The starting design is a nanobody that sits against a mostly helical surface of DNA-3-methyladenine glycosylase.

Target sequence: MDREELLAQMIATPAIDRDFNDWPEVLANYAECLVALQPRLPPEELERLVRVGADFYRTLARAEQYRHMSVWDEQQP

Starting nanobody: QVQLQESGGGLVQAGGSLRLSCAASGYTEVIYEMGWYRQAPGKEREFVAAINNLGNTNYADSVKGRFTISRDNAKNTVYLQMNSLKPEDTAVYYCAARVISLRGKVYWGQGTQVTVSS

In silico complex, binder last:
Amino acid sequence: MDREELLAQMIATPAIDRDFNDWPEVLANYAECLVALQPRLPPEELERLVRVGADFYRTLARAEQYRHMSVWDEQQP
Amino acid sequence: QVQLQESGGGLVQAGGSLRLSCAASGYTEVIYEMGWYRQAPGKEREFVAAINNLGNTNYADSVKGRFTISRDNAKNTVYLQMNSLKPEDTAVYYCAARVISLRGKVYWGQGTQVTVSS
């Protein structure tokens, strides 16, 4: 499976109905996947995947800042 | 679990200053943003200020230019410097921490009273 086939699979895969405020949960789920895979990964491959997570964090945190969201609305269902 | 301890509240005259502190402890979850909310009697809790791990800050329009949020990198502690206080700033001030977790939690302190007299 090449990159384009994998991307197509990601797009086609049903996902949990989330809104933007759920991005920390998405990142935590990514980290859990890495924890499960860690014993099978060469150290350099784990480092690359951690870098992908760092890019997600920075992008999502910056996007949150620009949206001017009430980031503290978690008290309201 | 994250536990938050506020301090620095009290009674102050209008035009005065106070500095609130909030120390985070007992954390097994990654805190990525800390901030302050306030609630006046009979009103809903409202956002005051927040600071994230990248150093970005946000302020409510009502406090911009008067309040400054900062963070002590060594102690996972945030401060709210409140200058030019007004009677309408009177409220219980709550510290809050947002974490990276599977359940998307926000942790709250017990609150500290700030009273600004005329």
């Amino acid at each position: 499976m090449d990159r384009e086939e994998l991307l197509a699979q990601m797009i086609a895969t049903p996902a949990i109905d989330r809104d933007f405020n759920d991005w920390p949960e998405v990142l935590a789920n990514y980290a859990e996947c890495l924890v499960a895979l860690q014993p099978r990964l060469p150290p350099e491959e784990l480092e690359r995947l951690v870098r992908v997570g760092a890019d997600f964090y920075r992008t999502l945190a910056r996007a949150e800042q620009y949206r001017h969201m009430s980031v503290w609305d978690e008290q309201q269902p | 679990q994250v536990q938050l301890q506020e301090s620095g509240g009290g009674l102050v005259q209008a035009g005065g200053s106070l500095r609130l502190s909030c120390a985070a402890s007992g954390y097994t979850e990654v805190i990525y943003e800390m901030g302050w909310y306030r609630q006046a009697p009979g009103k809903e809790r409202e956002f005051v200020a927040a600071i994230n791990n990248l150093g970005n800050t946000n302020y409510a329009d009502s406090v911009k230019g008067r309040f400054t949020i900062s963070r002590d990198n060594a102690k996972n502690t945030v401060y709210l410097q409140m200058n030019s206080l007004k009677p309408e700033d009177t409220a219980v001030y709550y510290c809050a921490a947002r974490v990276i977790s599977l359940r998307g939690k926000v942790y709250w302190g017990q609150g500290t009273q700030v009273t600004v007299s005329s």

Residues are numbered sequentially along each chain, without an antibody numbering scheme. Every structure here is computed, and every verdict on binding comes from a prediction about the interface, not from a measurement.

In CDR3, I100 and L102 lie along the target helix from W23 to E32, while R98 forms a salt bridge with target E64. CDR1 sets Y32 against target W23, P24 and Y57. CDR2 gathers around target Q65, and framework F47 rests on target W72. Each candidate is made from, and compared with, the best design so far, called the incumbent.

## Candidate 1: V106->I

V106, in CDR3, has no lasting contact with the target. With isoleucine there, the modelled interface deteriorates. The candidate cannot be placed with confidence, and the contacts do not explain why one extra methylene matters.

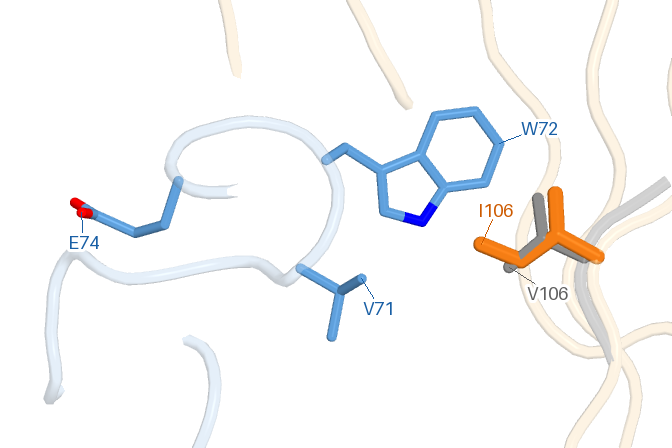
V106->I near target V71, W72 and E74, with the old side chain gray, the new one orange and target residues blue. Dashes in these pictures mark polar contacts in a single prediction; some don't hold up in repeat predictions, and the text doesn't count them.

## Candidate 2: G104->P

The backbone of CDR3 residue G104 hydrogen-bonds to target E25. Predicted affinity is essentially unchanged by proline. P104, which has no amide hydrogen to donate, only grazes E25, so the bond seems dispensable here.

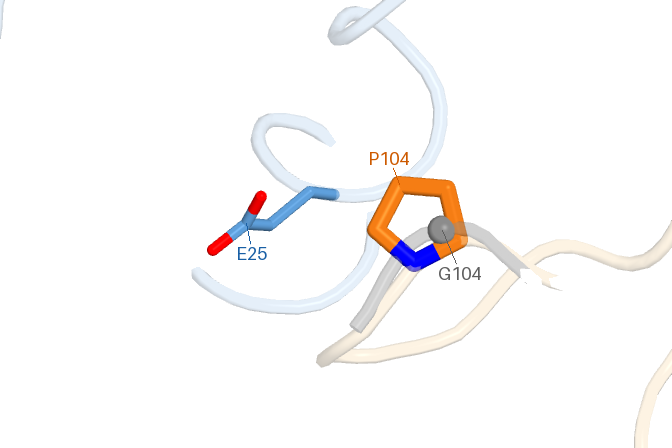
G104->P beside target E25.

## Candidate 3: G35->I + L54->Y + N58->Q + G104->Y

G35 in CDR1 makes no steady contact. In CDR2, L54 lies against target Y57 and R58, and N58 hydrogen-bonds to target Q65; G104 bonds to target E25. This candidate is less likely to bind, by the model, and finds no reliable placement. Every substitution adds bulk, so crowding is plausible, though none can be singled out.

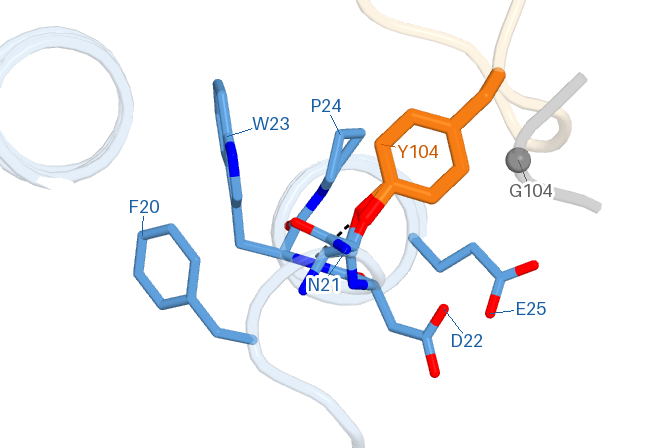
G104->Y beside target residues F20 to E25.

## Candidate 4: A96->H

A96, at the base of CDR3, does not engage the target. The modelled interface holds level. Histidine makes no steady contact either, which probably explains its neutrality.

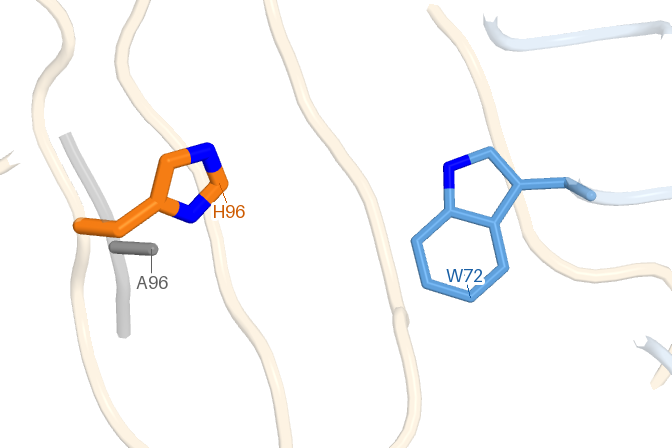
A96->H near target W72.

## Candidate 5: N53->S + N58->R + I100->L + G104->I

N53 in CDR2 brushes target Y57, N58 bonds to target Q65, I100 covers target W23, P24, L27 and A28, and G104 bonds to target E25. Predicted affinity stays about the same.

S53 now hydrogen-bonds to Y57, R58 moves onto target H68, and binder K105 gains a salt bridge with target D22. However, L100 keeps only P24 and L27, and I104 loses contact. Gains and losses appear to cancel, and the starting design remains the incumbent.

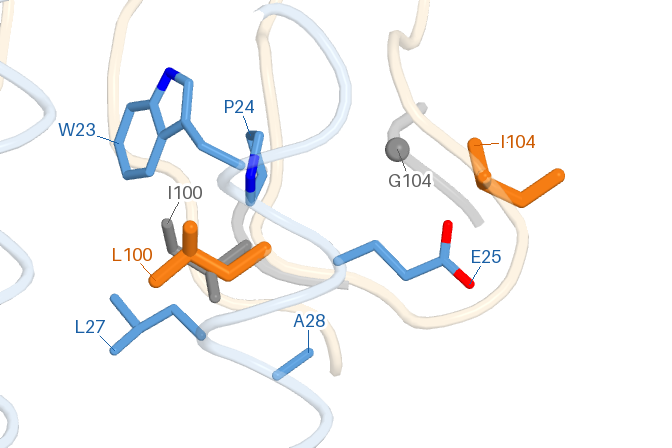
I100->L + G104->I against target W23, P24, E25, L27 and A28.

## Candidate 6: Y32->H

Y32 leans on target W23, P24 and Y57. With histidine, the modelled interface improves, and this becomes the incumbent.

H32 gives up P24 but keeps W23 and Y57, and hydrogen-bonds to both Y57 and target E64. Elsewhere, binder E33 bonds to target W72 and framework Y37 to the backbone of target D73. The compact imidazole probably suits this partly aromatic, partly polar site because it can pack and hydrogen-bond at once.

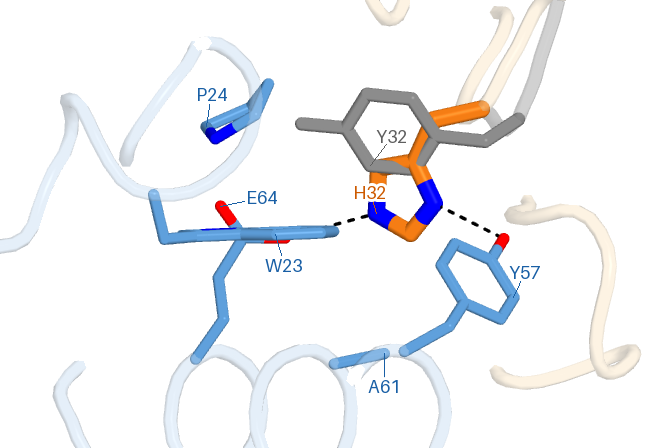
Y32->H among target W23, P24, Y57, A61 and E64.

## Candidate 7: H32->M

H32 contacts target W23 and bonds to target Y57 and E64. Predicted affinity decreases with methionine. M32 touches W23 and P24 but makes neither hydrogen bond; binder Y37 also releases target D73, and I100 leaves W23. Nonpolar packing alone seems a poor replacement for histidine's polar contacts.

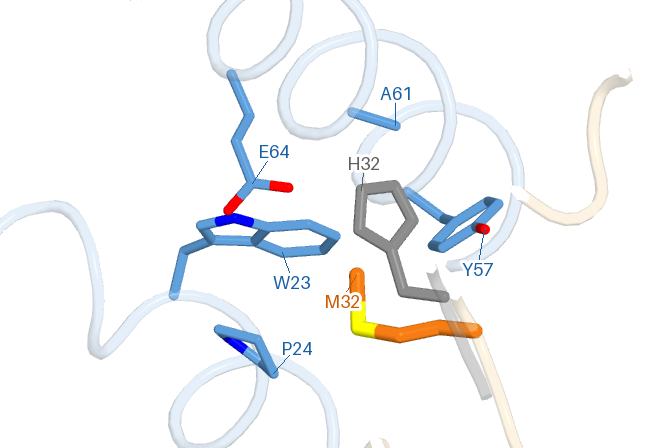
H32->M among target W23, P24, Y57, A61 and E64.

## Candidate 8: E33->G + R98->N + I100->N + S101->T

E33 bonds to target W72 but lies near the like charge of target E64. R98 pairs with E64 and rests on target V71 and W72. I100 covers the target's W23 to A28 patch, which S101 skims. The modelled interface deteriorates sharply, leaving no dependable pose. Removing a salt bridge while making a hydrophobic contact polar is a likely cause, although the effects cannot be separated.

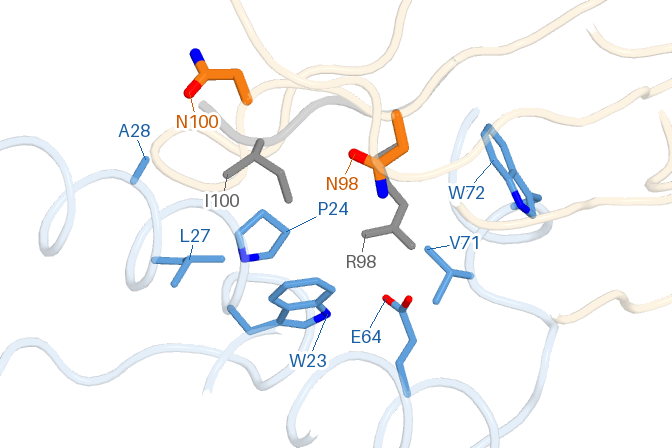
R98->N + I100->N, laid onto the incumbent's pose, with target W23, P24, L27, A28, E64, V71 and W72.

## Candidate 9: H32->M + E33->L + N58->S + I100->W

H32, E33 and N58 hydrogen-bond to target Y57 and E64, W72, and Q65 respectively, while I100 lies over target W23 to A28. By the model, this candidate is much less likely to bind, and its position is uncertain. Methionine at 32 is already unfavorable alone; further lost hydrogen bonds and a bulky tryptophan may compound the cost.

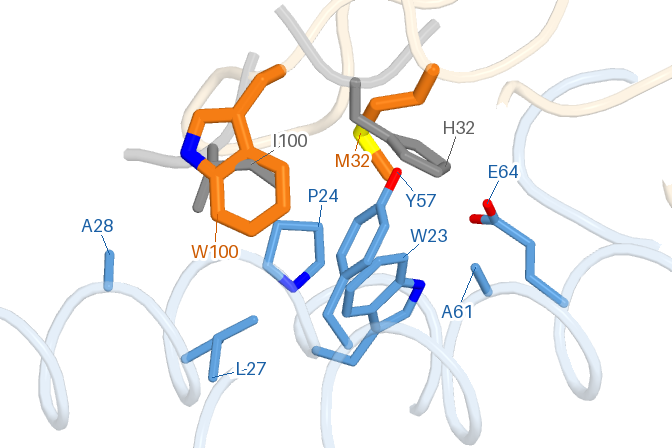
I100->W + H32->M near target W23, P24, L27, A28, Y57 and E64.

## Candidate 10: T57->S

Binder T57, in CDR2, reaches target Q65 through a backbone hydrogen bond. Predicted affinity hardly moves. Serine keeps that bond, suggesting that the threonine methyl contributes little.

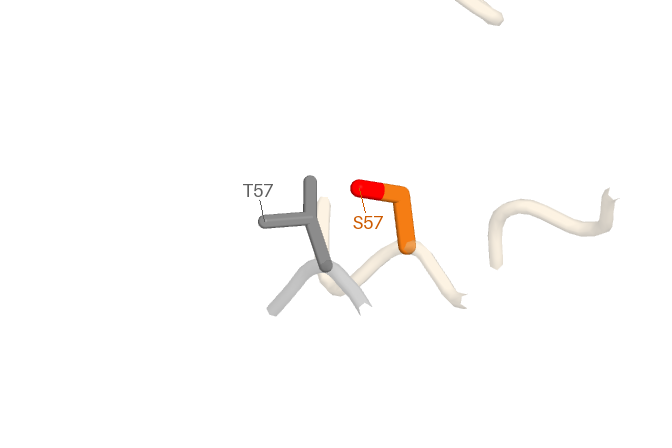
T57->S, with no target residue close enough to be drawn.

## Candidate 11: E33->L + A50->L + N58->T + A97->Y

E33 and CDR2 residue A50 both contact target W72, CDR3 residue A97 lightly touches it, and N58 bonds to target Q65. A large decrease in predicted affinity follows, and no convincing pose emerges. Larger side chains may crowd W72, but the loss of polar groups could also contribute.

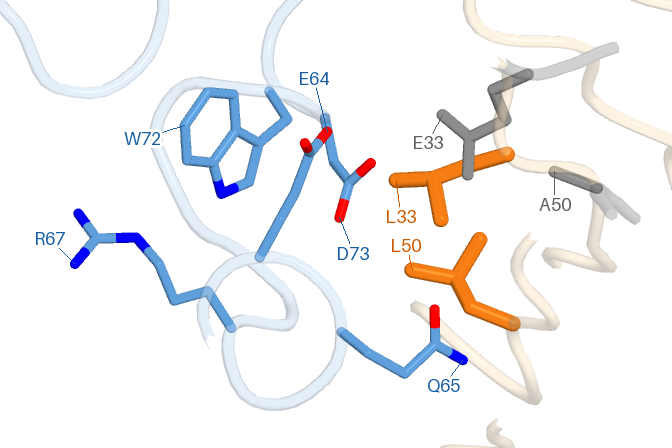
E33->L + A50->L near target E64, Q65, R67, W72 and D73.

## Candidate 12: S101->M

S101 makes only glancing contact with target P24, E25 and A28. On this single substitution, the modelled interface deteriorates severely, and the nanobody has no well-defined placement. Such light contacts do not explain the loss; methionine may disturb the shape of CDR3 between I100 and L102.

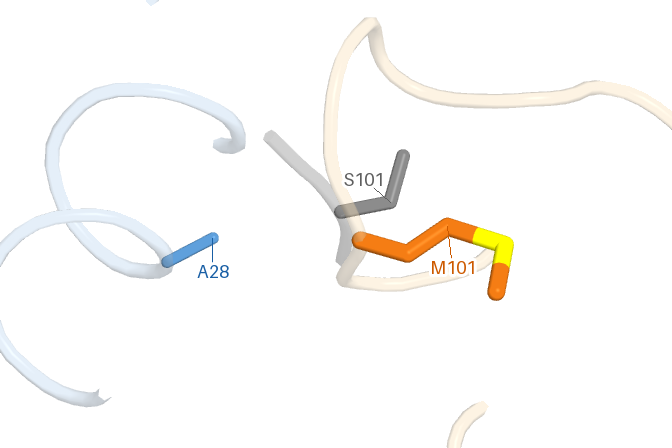
S101->M beside target A28.

## Candidate 13: N56->D

N56, in CDR2, rests against target Q65. The aspartate version is more likely to bind, by the model, and takes over as incumbent.

D56 keeps the Q65 contact and adds a salt bridge with target R62. Nearly identical in shape to asparagine, it probably gains by supplying a complementary charge without extra bulk. The gain comes even though binder E33 and Y37 lose their hydrogen bonds to target W72 and D73.

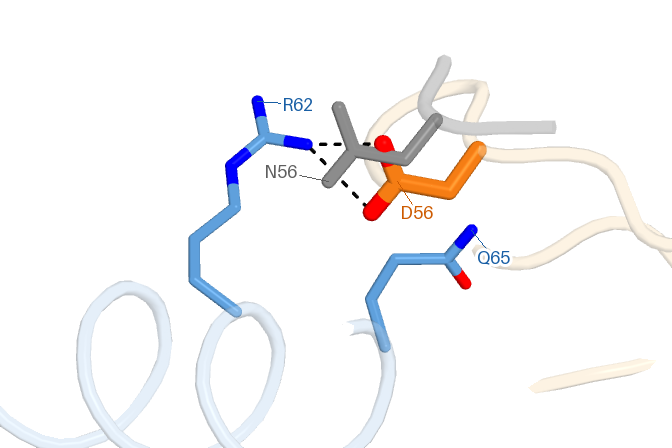
N56->D with target R62 and Q65.

## Candidate 14: D56->G + N58->D + S101->R + G104->S

D56 pairs with target R62, N58 bonds to target Q65, and S101 and G104 now both just skim the target around E25. Predicted affinity decreases.

The pose shifts. D58 bonds to target H68, S104 bonds to target D22 and E25, and binder K64 meets target W72, while R101 remains peripheral. G56 cannot make the salt bridge, and I100 leaves target W23. These losses, with the broken bond to Q65, may outweigh the new contacts.

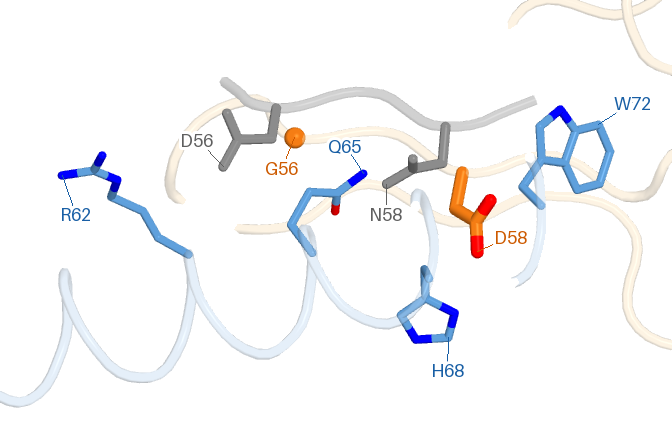
N58->D + D56->G near target R62, Q65, H68 and W72.

## Candidate 15: R98->I + S101->R + L102->M + G104->R

R98 pairs with target E64, L102 lies on target A28, N29 and E32, and S101 and G104 touch the target only faintly. The model makes this candidate far less likely to bind and cannot settle on a pose. Losing the salt bridge and adding long side chains to the CDR3 tip are both possible causes.

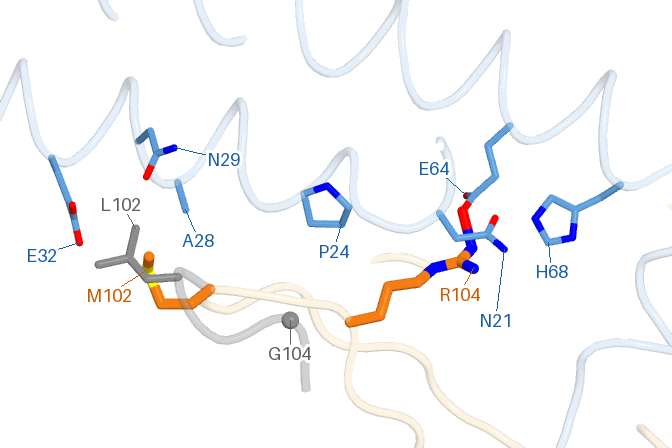
L102->M + G104->R near target N21, P24, A28, N29, E32, E64 and H68.

## Candidate 16: E33->R + A96->G + G104->A + V106->T

E33 lies near the like-charged target E64, G104 grazes target E25, and A96 and V106 have no steady contacts. The modelled interface improves, and the substitutions are kept.

In a shifted pose, R33 rests on target H68, and A104 packs against target P24 and E25 with a backbone bond to E25. T106 meets target P77, which G96 brushes. Binder R98 trades E64 for target D22 and the N21 backbone, H32 gains target A61, and Y37 bonds to the target Q75 backbone. F47 leaves target W72, and I100 leaves target W23. Relief of charge repulsion and the added packing may both help, but no substitution can be credited alone.

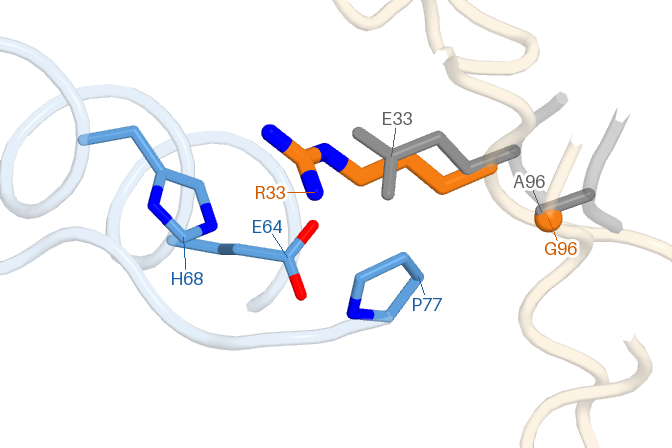
E33->R + A96->G with target E64, H68 and P77.

## The final design

Candidate 16 is the best overall, carrying Y32->H + E33->R + N56->D + A96->G + G104->A + V106->T. Its predicted affinity is far higher than the starting design's, and its modelled interface is moderately confident.

Final nanobody: QVQLQESGGGLVQAGGSLRLSCAASGYTEVIHRMGWYRQAPGKEREFVAAINNLGDTNYADSVKGRFTISRDNAKNTVYLQMNSLKPEDTAVYYCGARVISLRAKTYWGQGTQVTVSS

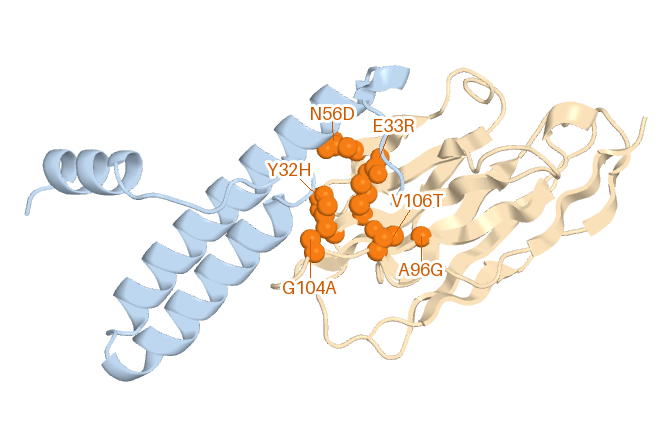
The final complex, with the target pale blue, the binder pale orange and side chains that differ from the start as orange spheres.

## What this target wants

The predictions favor histidine at binder position 32, packing on target W23 and Y57 while bonding to Y57 and E64, and aspartate at 56, opposite target R62. Single substitutions support both.

The favored design also keeps aliphatic I100 and L102 on the target helix from P24 to E32, and L54 on target Y57 and R58. N58 and the backbone at 57 hold target Q65, and R98 pairs with an acidic partner. Arginine at 33, glycine at 96, alanine at 104 and threonine at 106 are favored as a group, in a pose where framework Y37, F47 and W108 meet the target's tail from E74 to P77.

The predictions disfavor methionine at 32 or 101 and isoleucine at 106, so a position with little contact is not necessarily free to grow. With less certainty, since the evidence comes from combinations, they argue against removing the charge at 56 or 98, placing asparagine or tryptophan at 100, and adding bulk near target W72.